Designing a minibinder against a fungal-type protein kinase domain-containing protein

The target is a fungal-type protein kinase domain-containing protein from Hypholoma sublateritium, possibly a single domain of it.

Target sequence: MNSTIDANDETRPQDKQPPSDITPAAGGISPWNATEPMEIQLRPSVRLVGEPQTNGTPTPLRVCGYIFRRSDILNWVESQQLIPELKDPSVDRAEMGWSYIIHSLGPRGITCWFVRTYLLDEHGKQTQWKCTAKSLILGTNETNKERLKARNMKKVELIHKILGLPMRALGPPEWLIPAEHR

Starting binder, 63 residues: MSKPDRIIFFIKDIKKTNNKEFLKKLREALEKGDTEKLYEIAKKEMSEDLFIFFKNFYEKNFQ

Computed backbone of the complex, before any changes:
Amino acid sequence: MNSTIDANDETRPQDKQPPSDITPAAGGISPWNATEPMEIQLRPSVRLVGEPQTNGTPTPLRVCGYIFRRSDILNWVESQQLIPELKDPSVDRAEMGWSYIIHSLGPRGITCWFVRTYLLDEHGKQTQWKCTAKSLILGTNETNKERLKARNMKKVELIHKILGLPMRALGPPEWLIPAEHR
Amino acid sequence: MSKPDRIIFFIKDIKKTNNKEFLKKLREALEKGDTEKLYEIAKKEMSEDLFIFFKNFYEKNFQ
Repeated sequence: MNSTIDANDETRPQDKQPPSDITPAAGGISPWNATEPMEIQLRPSVRLVGEPQTNGTPTPLRVCGYIFRRSDILNWVESQQLIPELKDPSVDRAEMGWSYIIHSLGPRGITCWFVRTYLLDEHGKQTQWKCTAKSLILGTNETNKERLKARNMKKVELIHKILGLPMRALGPPEWLIPAEHR
Repeated sequence: MSKPDRIIFFIKDIKKTNNKEFLKKLREALEKGDTEKLYEIAKKEMSEDLFIFFKNFYEKNFQ
């Protein structure tokens, strides 16, 4: 979903200098800092689409949220015991789990998006091989209004609740590289 | 999106069906809040495993 968004002329200079570039999420869990309120840890860290990066090139579109590789979904399904032993080989457990998640969320202002990332090895470490994964997205860097949605602690809480996870089980939402629609 | 719509879309995703008569009967049961009728209709068209998965979803999200 690549749309041209009217960036309000107001770029917010009060924030710290954003990071140079955003690498795809490594797939590990980055824990919340236990000594700071969670809302402070949700501050925006990227520039708006089109703003010059450190290297002078325009900032590309980014989305902020939680990545779900096929393995993440399968692990979640197993941990929740949602799908009994299935004998039908045509059943895709990961797709059923994803359907369960997105339909449980409903129209709660969280969008589903494909993102670029890397395959993980058998130990959960990032490899060099690129892939596409699903994600739950809270906001984008298209406008300041969208960028501020990435700070929405209530949506972070909703995602944990729907997934049946204790708060802080997922790290802070990450800025991700959107993939083209499949 | 209404609650019946969300459930119908979920069923379409997991059963991959466009059977209009089946979906219409499901929607009618959902709109009346008749859970026993809903399960009766679903069991006729779903495998046991798929039905258990659907029932879990429905009860967690709508019961």

The site on the target combines helical residues (Q80, M96, S99, Y100, H103, S104, I162, L163) with loop residues (L82, I83, E85, L86, P107, R108, G164). The binder faces it with helices 1 and 4. Below, residues numbered up to 63 are the binder's, and those from 80 upward are the target's.

All structures and binding effects here are computed predictions, not measurements. Each candidate is made from the reference, the best design so far, and compared with it.

1. F9A leaves predicted binding about the same, so the starting design remains the reference. Phenylalanine at this helix 1 position only grazes target H103, as does alanine, while binder D13 gains some packing against that histidine. The ring at position 9 appears to contribute little.

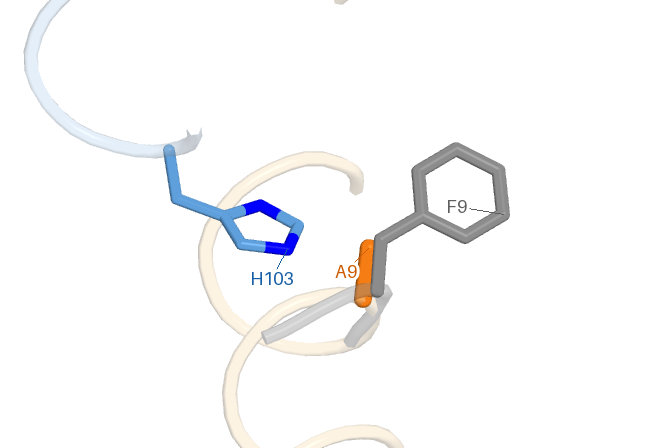
F9A beside target H103, with the old side chain in gray, the new one in orange and the target in blue. The close-ups each come from a single predicted structure, whose polar contacts are dashed; the discussion ignores those that don't recur across predictions.

2. F10R/D49N/I52L comes out far behind in the prediction and is dropped. In the reference, F10 lies against target S99, Y100 and H103, D49 against L86, and I52 against P84. The candidate cannot be placed reliably on the target, so its contacts are unknown. Trading a well-packed ring for a charged side chain is a plausible cause, but the three edits cannot be separated.

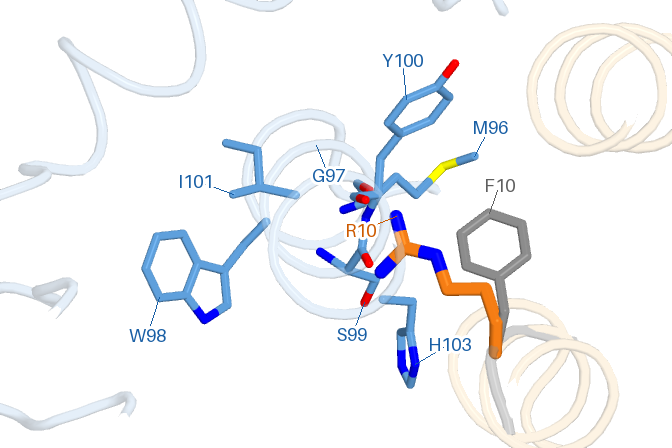
F10R laid onto the reference pose, near target residues including M96, S99, Y100 and H103.

3. I7T/F10L/I52L is inferior by the score and is not kept. Of the three target residues that F10 covers, leucine retains only H103. L52 merely brushes P84, and position 7 makes no stable contact in either form. Binder R6, F9 and D13 gain packing, but R6 loses its hydrogen bond to the H103 backbone, and N56 and K60 both let go of Y100. The reduced contact with this tyrosine may explain the result.

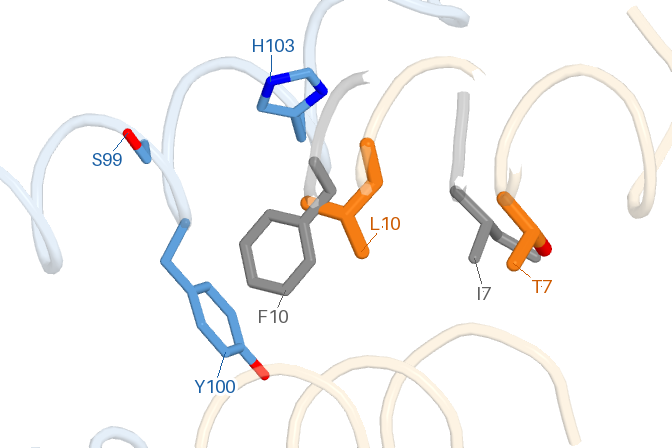
F10L and I7T with target S99, Y100 and H103.

4. D13T/F53L/N61L is predicted to impair binding severely, and the reference stands. The edits remove the side chains that hydrogen-bond to target H103 (D13) and S104 (N61). They also shrink F53, which nestles among L82, I83, M96 and Y100. No dependable binding arrangement emerges, and any of these changes could be responsible.

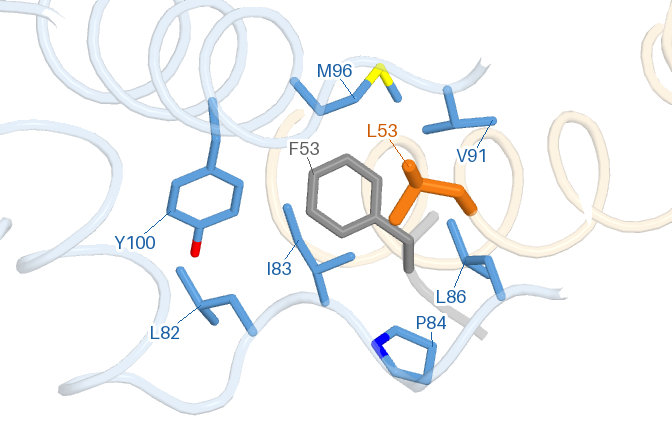
F53L among target residues including L82, I83, M96 and Y100.

5. R6Q comes out ahead in the prediction and becomes the reference. Arginine in helix 1 hydrogen-bonds to the backbone of target H103 and S104. Glutamine keeps the H103 bond and also rests against P107. Elsewhere, D13 gains packing with H103 and F57 with S104, although binder K3 now approaches the like-charged R108. A shorter, neutral side chain that can still bond to the backbone may let both helices settle more snugly.

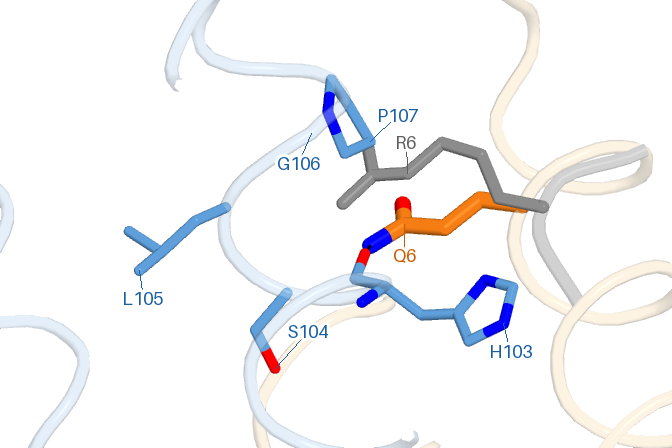
R6Q beside the target stretch from H103 to P107.

6. With L50I/I52L/Q63L, the design is inferior by the score, and the edits are discarded. Positions 50 and 63 have little or no target contact before or after. Position 52 trades its packing against P84 for a glancing touch on I83. The clearer losses lie elsewhere, in the Q6 bond to H103 and the F57 contact with S104. This suggests a shift in how the binder sits, which separating K3 from R108 does not offset.

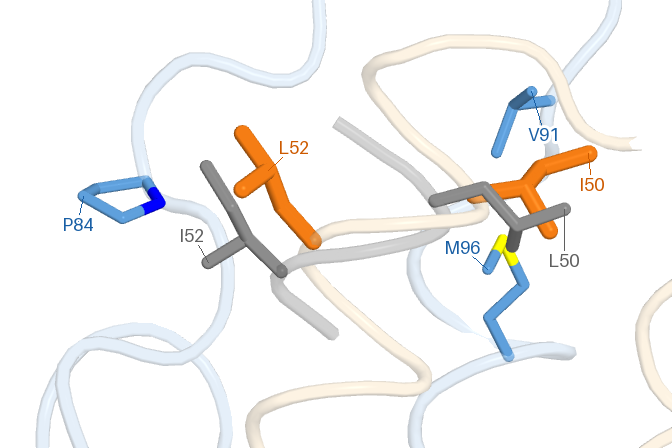
L50I and I52L with target P84, V91 and M96.

7. F10N is predicted to impair binding greatly and is set aside. The model no longer finds a trustworthy placement for the binder. Because this edit comes alone, it isolates position 10. A small polar amide probably cannot replace the broad nonpolar face that phenylalanine presents to target S99, Y100 and H103, an inference that also fits candidates 2 and 3.

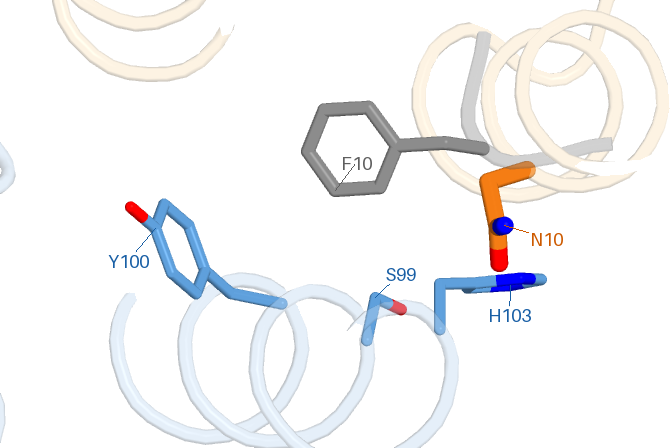
F10N superimposed on the reference pose, with target S99, Y100 and H103.

8. Q6L falls far behind in the prediction, so glutamine stays. Leucine still lies against target P107, but its side chain cannot hydrogen-bond to the H103 backbone. D13 also loses its packing with H103, while K3 moves clear of R108. Taken together, arginine, glutamine and leucine suggest that this position suits a neutral polar group, and that touching the proline is not enough.

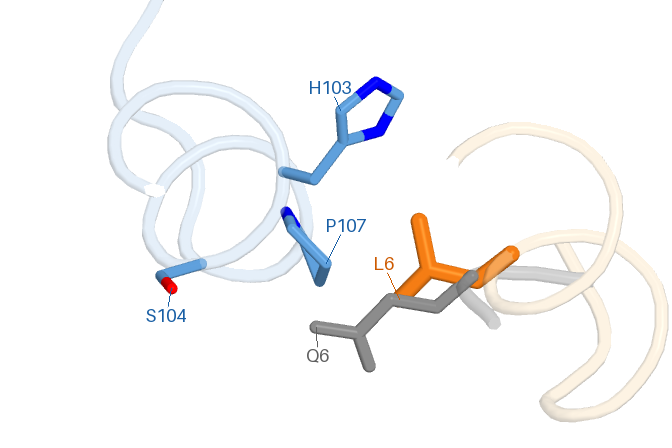
Q6L with target H103, S104 and P107.

9. By the score, D13N/F53S/F57L is greatly inferior, and the reference is unchanged. There, D13 hydrogen-bonds to target S99 and H103, F53 fills the patch around I83 and M96, and F57 covers Y100, H103 and S104. The candidate has no reliable bound structure. Removing two rings from helix 4 probably costs much nonpolar contact, though neutralizing D13 may also matter.

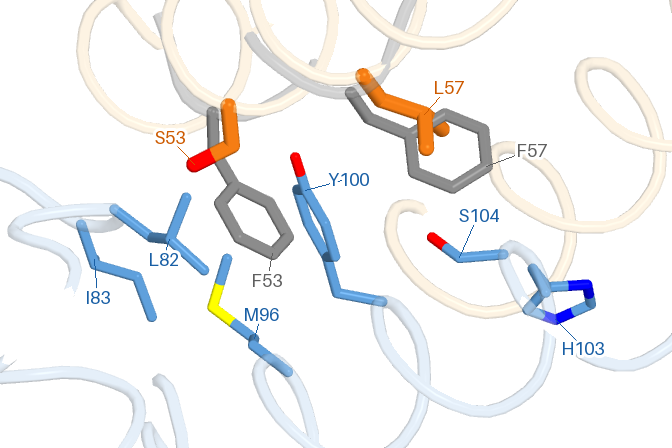
F57L and F53S laid onto the reference pose, with target L82, I83, M96, Y100, H103 and S104.

10. I52R comes out about level in the prediction and is not adopted. Isoleucine sits against target P84, whereas arginine only skims it. That so different a side chain is tolerated suggests that this contact is peripheral.

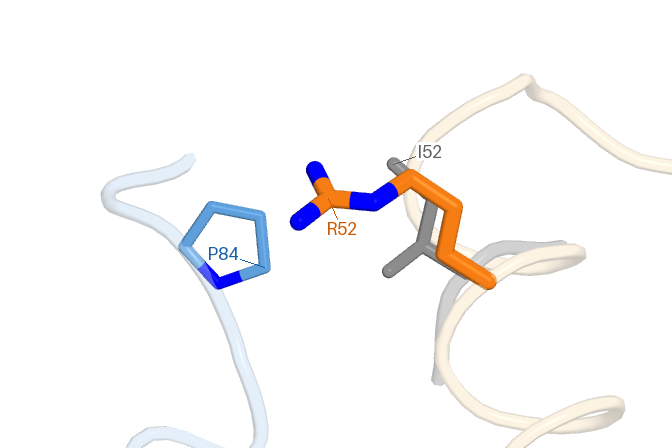
I52R beside target P84.

11. N56K makes no appreciable difference to the score, and asparagine is retained. The hydrogen bond to target Y100 gives way to one with the Q81 backbone, plus packing against L82, and K3 is no longer close to R108. Lysine, with its hydrocarbon stem and polar tip, seems to exchange one interaction for others of similar worth.

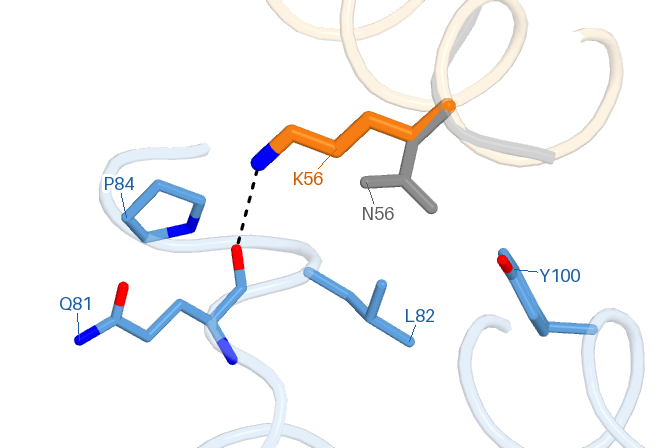
N56K with target Q81, L82, P84 and Y100.

12. F9A/I41V/I52L is predicted to improve binding, and all three edits join R6Q in the reference. Position 9 still only grazes target H103, position 41 in helix 3 makes no lasting target contact, and L52 gives up P84. The unfavorable approach of K3 to R108 disappears, but it also does so in candidates 6, 8 and 11 without a gain. The contacts do not explain this result, and no single edit can take the credit.

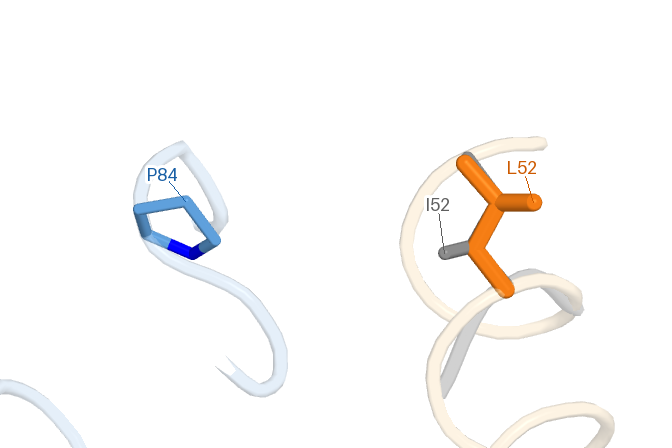
I52L beside target P84.

13. F62Y is superior by the score and is carried into the reference. Phenylalanine at this helix 4 position has no persistent target contact, while tyrosine just reaches P107. The added hydroxyl may suit a partly exposed rim position, but so faint a contact is only a tentative explanation.

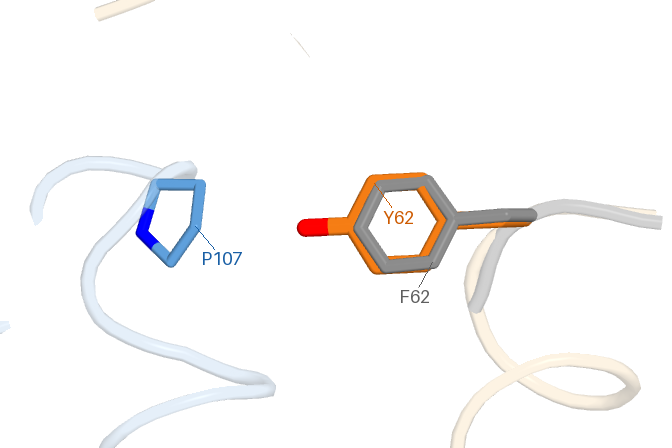
F62Y near target P107.

14. N61F puts the design far behind in the prediction and is rejected. Asparagine both hydrogen-bonds to and rests against target S104. Phenylalanine spreads across Y100, S104 and I162 but cannot form the bond. Meanwhile F10 loses Y100 and F53 loses L82. The bulky newcomer may displace the established rings, showing how added contact at one position can come at the expense of others.

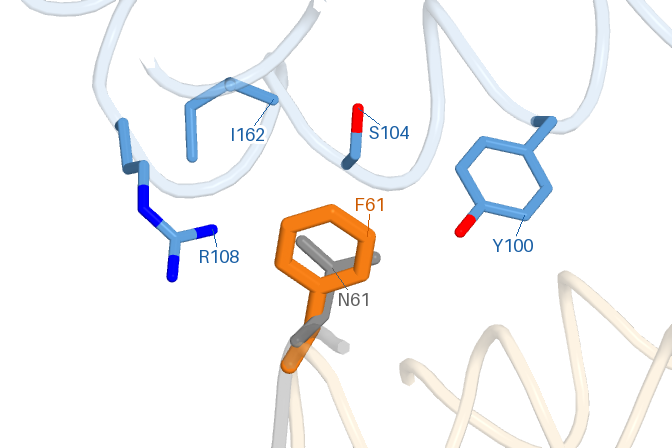
N61F with target Y100, S104, R108 and I162.

15. A9S/F57L/K60I is predicted to impair binding sharply and is not carried forward. In the reference, A9 hardly meets the target, F57 spans Y100, H103 and S104, and K60 hydrogen-bonds to the I162 backbone. The candidate's placement is too uncertain to read contacts from. Losing the ring or the lysine's bond seems a likelier cause than the edit at position 9, though none is isolated.

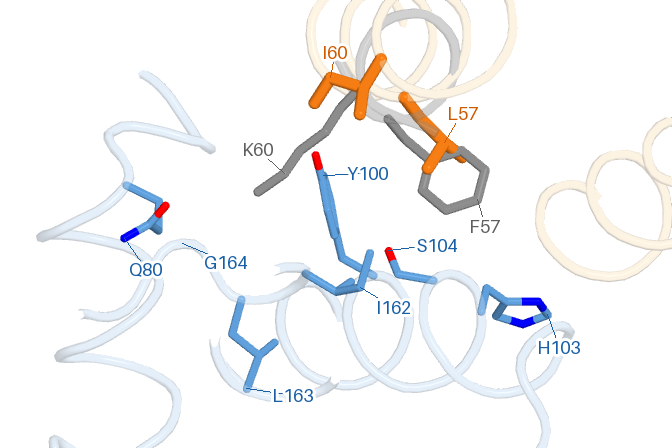
K60I and F57L overlaid on the reference pose, with target residues including Y100, H103, S104 and I162.

16. D13N/F53M/K60I is far inferior by the score, leaving the reference in place. Again there is no credible bound arrangement. Methionine is nonpolar but lacks the flat, rigid shape of F53, asparagine removes the charge beside target S99 and H103, and isoleucine's side chain cannot bond to I162. Their individual costs are unknown.

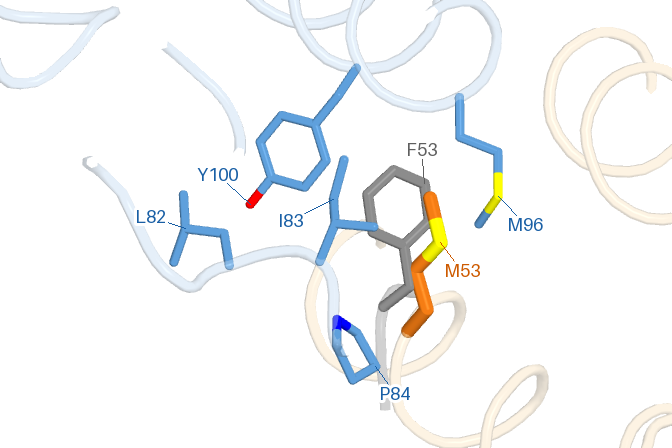
F53M with target L82, I83, P84, M96 and Y100.

The best design overall is candidate 13, which carries R6Q/F9A/I41V/I52L/F62Y. It comes out far ahead of the start in the prediction, and its interface is modeled with confidence.

Final sequence: MSKPDQIIAFIKDIKKTNNKEFLKKLREALEKGDTEKLYEVAKKEMSEDLFLFFKNFYEKNYQ

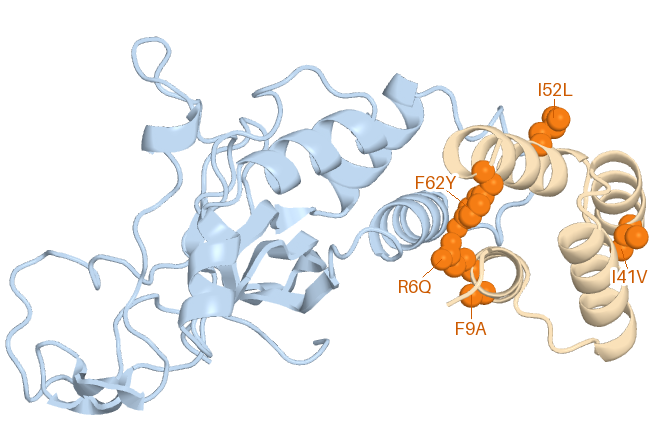
The final complex, with the target in pale blue, the binder in pale orange and the side chains that differ from the start as orange spheres.

The predictions favor a binder that surrounds target Y100 with aromatic rings. F10 and F57 also cover H103, and F53 extends to L82, I83 and M96. The evidence is most direct for F10, since F53 and F57 are replaced only alongside other edits.

Around these rings, the predictions favor polar side chains: D13 bonding to target S99 and H103, N61 to S104, and K60 to the I162 backbone. Of these, only N61 is tested alone. At position 6, glutamine beside P107 does better than arginine or leucine, although its H103 bond is not among the final design's contacts and may not be the whole reason. Tyrosine is preferred to phenylalanine at 62, position 56 accepts asparagine or lysine, and positions 9 and 52 tolerate change.

The edits to avoid, by these predictions, are those that make the central phenylalanines smaller or polar, and those that put nonpolar side chains at the polar positions around them, above all 6 and 61.